Engineer: What is the target, and where is its site?

Analyst: It is a DUF2268 domain-containing putative zinc-dependent protease from Exiguobacterium, possibly just one domain of it. The site spans a strand edge and neighbouring helices.

Engineer: The target sequence is: MGGVAAGAYKDAVVLYMDSNFDKDALAYTVAHEYHHLILHDRNKYQMNKLLDSVIIEGKADAFADRVLKDVKAPWDTPMDEKTKKHVAKLIQSGEATYEDLVGGSSQKDIPRWSNYNLGHDILDHYFKLHPDSKIEEWSFKGEADLLKGYRYQKLLH

The starting 86-residue minibinder is: MKKIKEEIEIYSSNPESELSKEIAEIALEALEKMFKVVPENFPSLGGRGIKNLRIDIETGDKTGVLTLSFGKEDSEIEPLPYEELR

The predicted pose of the binder on its target:
Amino acid sequence: MGGVAAGAYKDAVVLYMDSNFDKDALAYTVAHEYHHLILHDRNKYQMNKLLDSVIIEGKADAFADRVLKDVKAPWDTPMDEKTKKHVAKLIQSGEATYEDLVGGSSQKDIPRWSNYNLGHDILDHYFKLHPDSKIEEWSFKGEADLLKGYRYQKLLH
Amino acid sequence: MKKIKEEIEIYSSNPESELSKEIAEIALEALEKMFKVVPENFPSLGGRGIKNLRIDIETGDKTGVLTLSFGKEDSEIEPLPYEELR
Repeated sequence: MGGVAAGAYKDAVVLYMDSNFDKDALAYTVAHEYHHLILHDRNKYQMNKLLDSVIIEGKADAFADRVLKDVKAPWDTPMDEKTKKHVAKLIQSGEATYEDLVGGSSQKDIPRWSNYNLGHDILDHYFKLHPDSKIEEWSFKGEADLLKGYRYQKLLH
Repeated sequence: MKKIKEEIEIYSSNPESELSKEIAEIALEALEKMFKVVPENFPSLGGRGIKNLRIDIETGDKTGVLTLSFGKEDSEIEPLPYEELR
């Protein structure tokens, strides 16, 4: 019931909410989805493989965090290192599906919103190594470069 | 606000609705924050963000739909129920 769901298309973003929606969730989601529109406009939005989903969502959250500094994503559920490694292995092996990463899977021990939270962790790591990287630079940066030095780099790339 | 409003068109199926006003206010406030950040942080966008941004809001009793769209006549987005969409 967090009250907000969204979809991004080439020229538009559509947000759905119930009448009891969380104001911060709506604002964060607007910023998050706006970043998807930027990437679409620059032909930098790619969803050809599962890792792309992870990276795209991580970038959008990193942008929204900067615009709305005191607001957390509605899907913010940090993962411990054991869980990150497990999910990365399932992405590598092809055993995880997009639906598993978004909705979770108790059978596969995949938490809900794993694509968002793993992506956020990847971007957090990148920012520790590159604190002067500008928003446009990391927004358009390729997956291989973003993952350099990330603990699970070899599992994901 | 007045400069940003020049670049954003807002339409509502139910403009007197408290829900519609609340959605519009929150969305506009978020977009205003983004437009302060985007020009200097995304120079490849020409310093202004995405042009011809349109906001369409439809509300029922318990739900709202917000569509953020931009500038192309041949957009593949589903038409909104507003009579003013073209």

How does it sit?

Analyst: Its first helix lies against the target's helices, the following loop reaches target E136, and its third strand pairs with the target strand around V13 to M17. All structures and outcomes here are computed from modelled interfaces, not measured.

Engineer: In the first round, how does L19Q/V65P look for binding?

Analyst: Unremarkable, with predicted binding about unchanged, so we keep the starting design. Helix residue 19 trades packing on target S19 and F21 for a hydrogen bond to the S19 backbone. In the strand, proline loses valine's contact with target Y16, but binder T67 picks it up. Gains and losses may cancel.

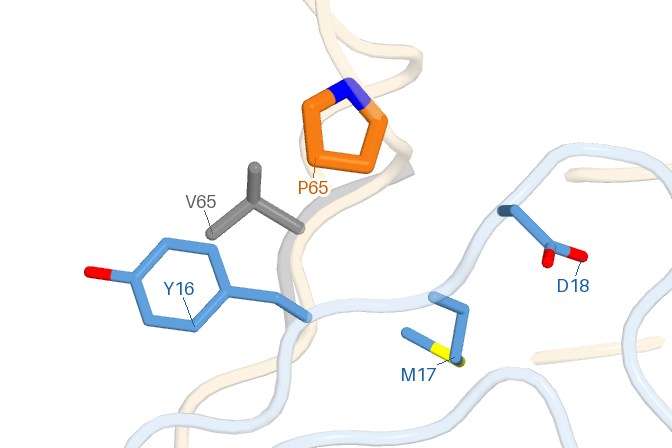
V65P near target Y16, M17 and D18, with the old side chain gray, the new orange and the target blue. Only one of the repeated predictions is pictured each time, with dashes for its possible hydrogen bonds; some don't hold up in repeat predictions, and the text doesn't count them.

Engineer: Does S69Y/Y82I help or hurt?

Analyst: It helps, by prediction, and becomes the working design. Strand residue 69 still touches target A12, now with a larger side chain. In the tail, I82 packs on target Y98, where tyrosine had no stable contact. Binder R48 also gains a salt bridge to target D11. Either substitution could be responsible.

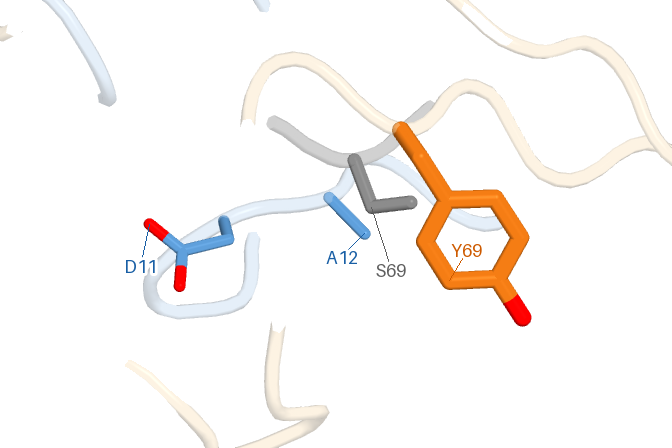
S69Y beside target D11 and A12.

Engineer: Does E83Q/E84N reduce affinity?

Analyst: No, predicted affinity seems steady, and the pair is not kept. Both tail glutamates only graze target M47, with E83 also brushing Y98, and their neutral replacements touch even less. These charges appear to contribute little.

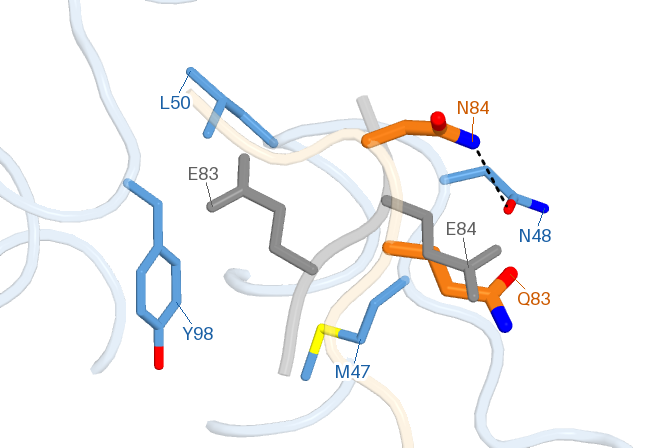
E83Q/E84N near target M47, N48, L50 and Y98.

Engineer: Is complex formation favoured or disfavoured by R48K/E78K?

Analyst: Disfavoured in the prediction, so the working design stands. Binder R48 forms salt bridges with target D11 and D41 and hydrogen-bonds to K10 and Y34, while E78 pairs with the K10 backbone. Neither lysine holds a contact, and binder L80 loses its backbone bond to target A8. Either loop substitution could account for the decline.

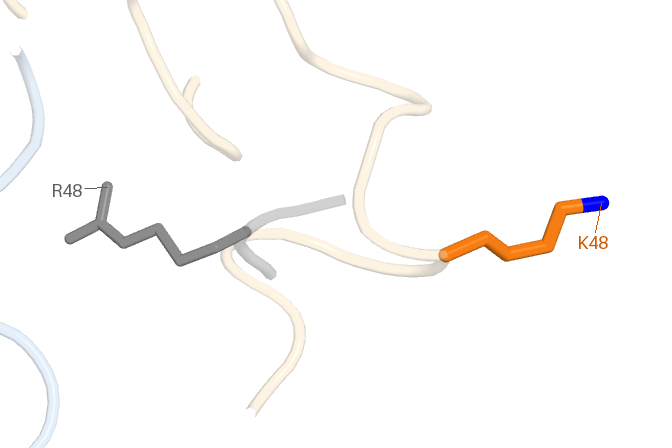
R48K, with no target residue close enough to draw.

Engineer: How does I23Y/V38R/L85K look?

Analyst: Very poor; predicted binding deteriorates sharply, and we discard it. In the helix, Y23 keeps isoleucine's partners, target M17 and F21, but R38 loses valine's packing on target F63. K85 in the tail merely brushes target Y16. The pose shifts, perhaps because a bulky ring or a charge fits badly on this hydrophobic face.

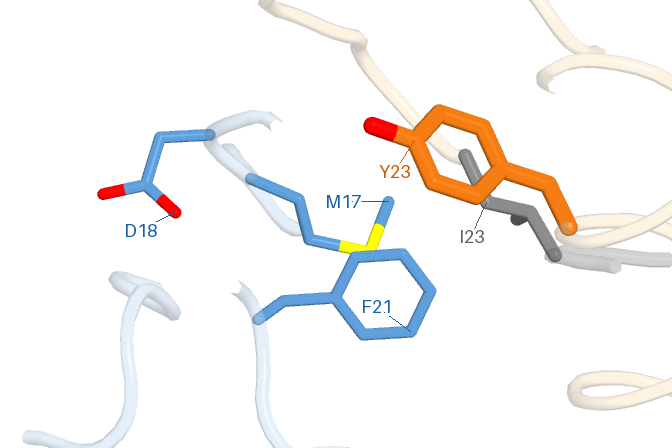
I23Y beside target M17, D18 and F21.

Engineer: Does L66Y/Y69W/L80Q help or hurt?

Analyst: It is predicted to hurt and is dropped. Strand residue 66 moves its backbone bond from target L15 to M17 as the pose shifts, and W69 reaches target V14 as well as A12. Binder L80 packs among target A8, Y9, H36, H40 and Y45, whereas glutamine has only a backbone hydrogen bond to target Y16. Altered strand pairing and lost hydrophobic burial are both plausible causes.

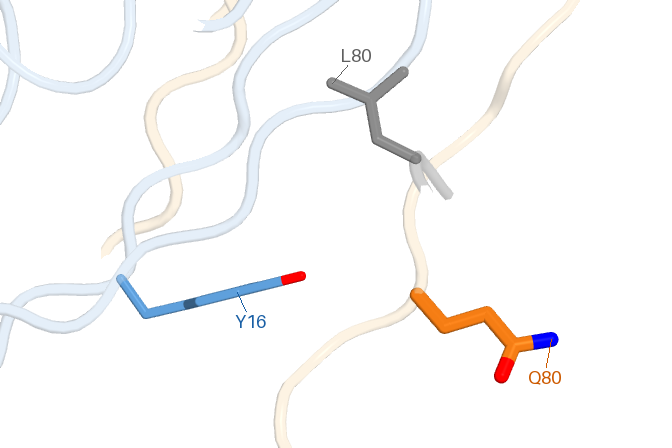
L80Q near target Y16.

Engineer: Does M34V/V37I/R48K reduce affinity?

Analyst: No, predicted affinity increases, making this the working design. In the helix, V34 keeps methionine's contacts with target A31, Y34, F63 and V67. Residue 37 moves from target R66 and V67 to F63 and V67, and binder L31 gains packing on target V30 and Y34. Branched side chains may fit this patch more snugly. K48 again has no lasting contact, so arginine's salt bridges look dispensable in this combination.

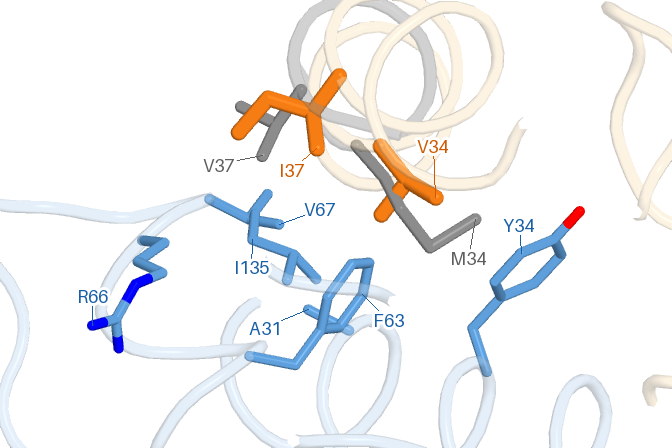
M34V/V37I among target A31, Y34, F63, R66, V67 and I135.

Engineer: Is complex formation favoured by S44E/L66Y?

Analyst: It is strongly disfavoured in the model, so neither is kept. Loop residue S44 hydrogen-bonds to target E136. Glutamate gains a salt bridge to target R42 but puts negative charge beside E136, and binder N41 loses its backbone bond there. Y66 again pairs with target M17 instead of L15, and the pose shifts. Both could contribute.

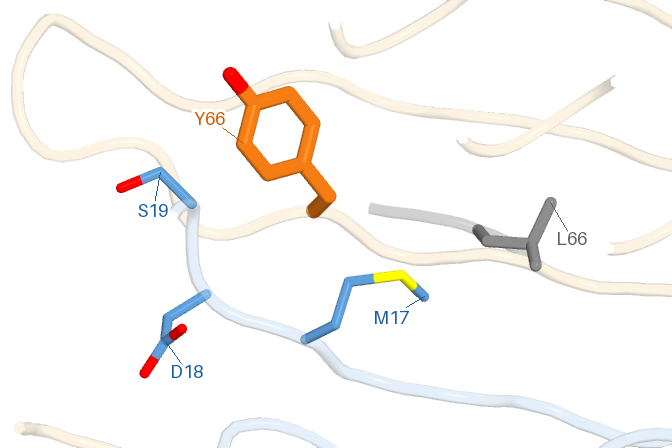
L66Y beside target M17, D18 and S19.

Engineer: How does E22Q/I26V look?

Analyst: Promising: predicted binding improves, and this is the new working design. Both sit in the first helix. Q22 packs on target F21 as glutamate did, without the charge. The smaller V26 gives up F21 but keeps target K23, L26 and A27, while binder L19 gains contact with target S19. The helix may settle better, though such small contact changes don't clearly explain the gain.

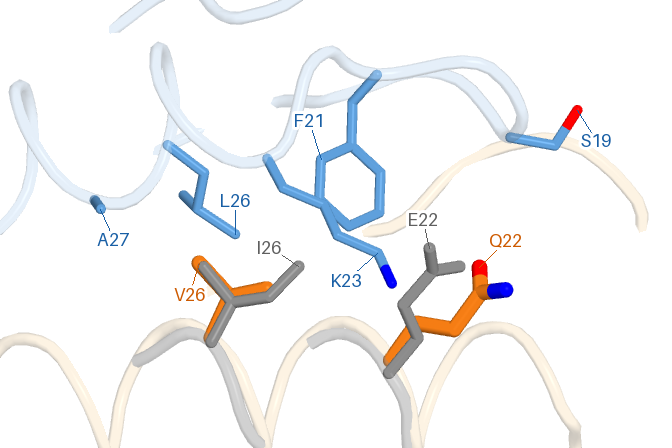
E22Q/I26V near target S19, F21, K23, L26 and A27.

Engineer: Does S44D/G47D help or hurt?

Analyst: It hurts predicted binding, so the working design stays. D44 loses serine's hydrogen bonds to target R42 and E136, and probably repels E136. The binder's N41 backbone bond and its V38 packing on target F63 also go. Loop residue 47 has no firm contact before or after.

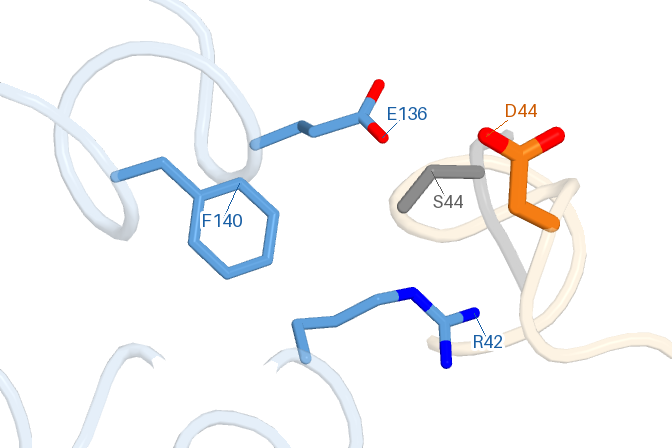
S44D near target R42, E136 and F140.

Engineer: Does S44D/E83P/E84L reduce affinity?

Analyst: Yes, predicted affinity falls steeply, and we leave it behind. D44 again sits close to target E136, which loses contact with binder N41 and P43. Tail residues 83 and 84 stay clear of the target, so the contacts don't explain why this drop is larger.

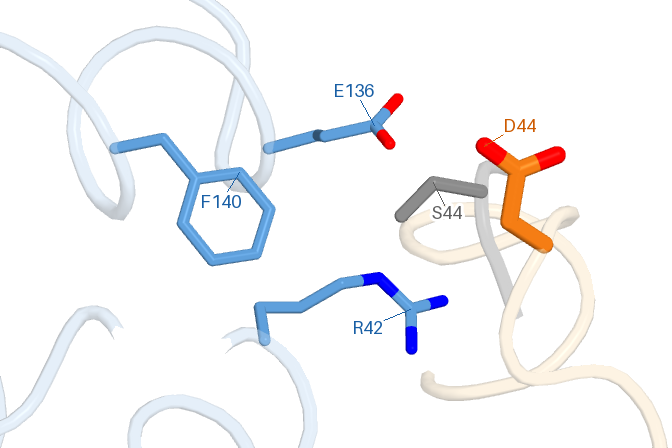
S44D, from S44D/E83P/E84L, with target R42, E136 and F140.

Engineer: Is complex formation favoured or disfavoured by G64A/E83P?

Analyst: Disfavoured, as computed, and the pair is dropped. Strand residue 64 keeps its backbone bond to target M17, and P83 gains packing on target Y9 and V14. However, binder Q22, L68 and F70 lose target F21, L37 and H40, respectively. The added methyl or the stiffer tail may disturb the fit.

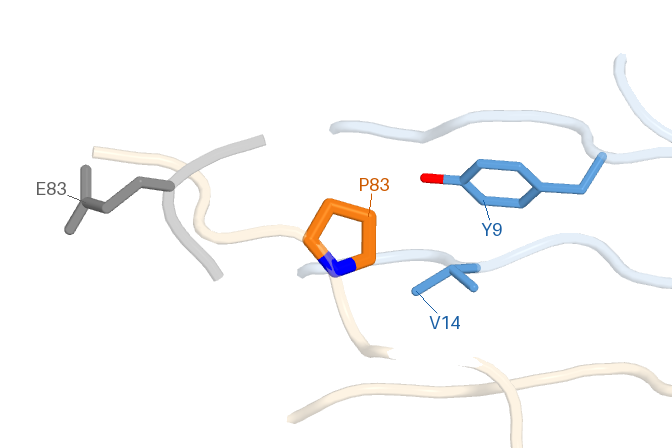
E83P beside target Y9 and V14.

Engineer: How does S44D/E83P look?

Analyst: Poor; modelled binding deteriorates, so nothing carries forward. D44 now forms a salt bridge with target R42, but remains near E136, and binder N41 and V38 lose the same contacts as before. P83 only skims target A8 and Y98. The salt bridge apparently cannot make up for the losses.

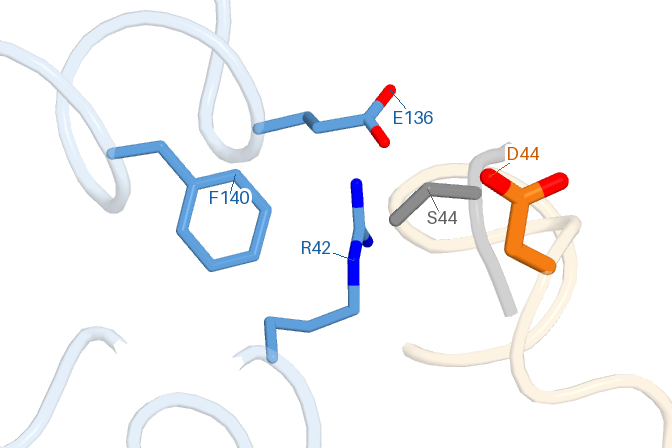
S44D, from S44D/E83P, with target R42, E136 and F140.

Engineer: Does Q22K/G46K help or hurt?

Analyst: It is expected to hurt and is not adopted. K22 keeps the packing on target F21 and adds a hydrogen bond to its backbone, but also lies against positively charged target K23. Loop residue 46 makes no stable contact either way, though losing glycine could restrict the loop. Binder F70 also loses packing on target D11 and A12.

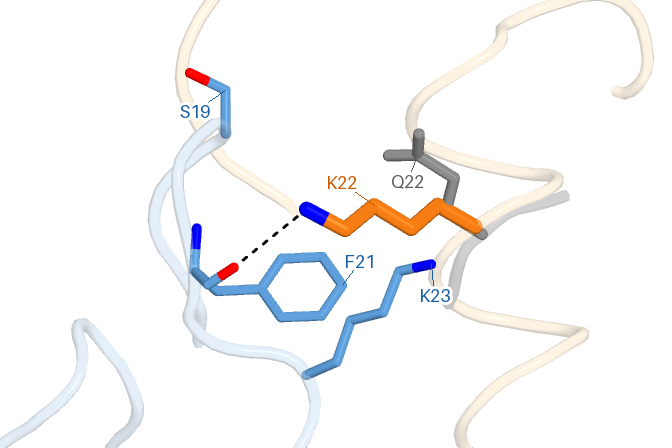
Q22K near target S19, F21 and K23.

Engineer: Does Q22K/S44D reduce affinity?

Analyst: Yes, predicted affinity decreases, and the working design holds. K22 again packs and hydrogen-bonds at target F21. D44 only brushes target R42, while binder N41 and P43 lose E136. Every acidic replacement of S44 has cost the N41 bond, which suggests serine holds this loop in place, though none comes as a lone substitution.

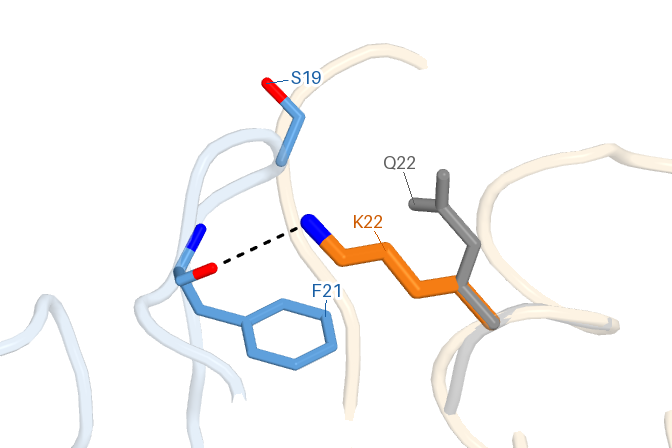
Q22K beside target S19 and F21.

Engineer: Is complex formation favoured by Q22K/S75E?

Analyst: No, the prediction disfavours it, and it is set aside. K22 packs on target F21 and K23. Loop residue S75 has no persistent contact, whereas glutamate approaches negatively charged target D11. Either like-charge pairing may outweigh a new salt bridge from binder K72 to D11.

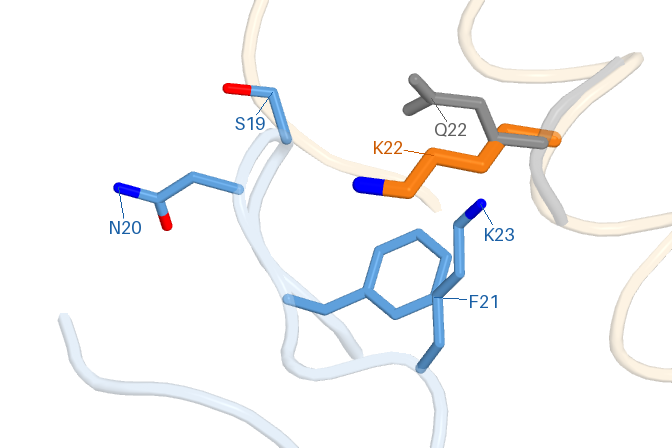
Q22K near target S19, N20, F21 and K23.

Engineer: Which design is best overall?

Analyst: The one from round nine, carrying E22Q/I26V/M34V/V37I/R48K/S69Y/Y82I. Its predicted binding is far better than the start's, with a confidently modelled interface.

Its sequence is: MKKIKEEIEIYSSNPESELSKQIAEVALEALEKVFKIVPENFPSLGGKGIKNLRIDIETGDKTGVLTLYFGKEDSEIEPLPIEELR

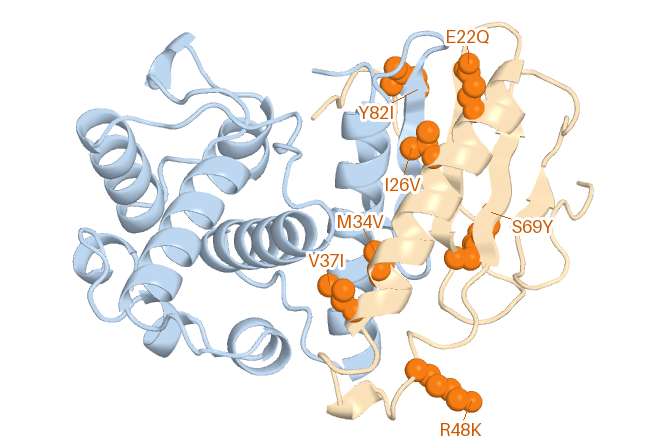
The final complex, with the target pale blue, the binder pale orange and substituted side chains as orange spheres.

Engineer: So what does this target want from a binder?

Analyst: The predictions favour a helix face of compact hydrophobic side chains: binder I23 on target M17 and F21, V26 on L26 and A27, and V34, I37 and V38 around F63. Neutral glutamine suits binder position 22. In the loop, they favour binder F42 among target I38, F63, I135 and F140, with a small, uncharged hydrogen-bonding S44 at target E136.

They also favour backbone pairing of binder G64, L66, L68 and F70 with target M17, L15, V13 and D11, plus hydrophobic tail contacts from binder L80 and I82. The best design also has tyrosine at 69, over target A12.

Since substitutions come in groups, the cautions are inferences. The predictions argue against acids near target E136 or D11, lysine at binder position 22, arginine at 38, glutamine at 80, and tyrosine at 66, which both times accompanies shifted strand pairing.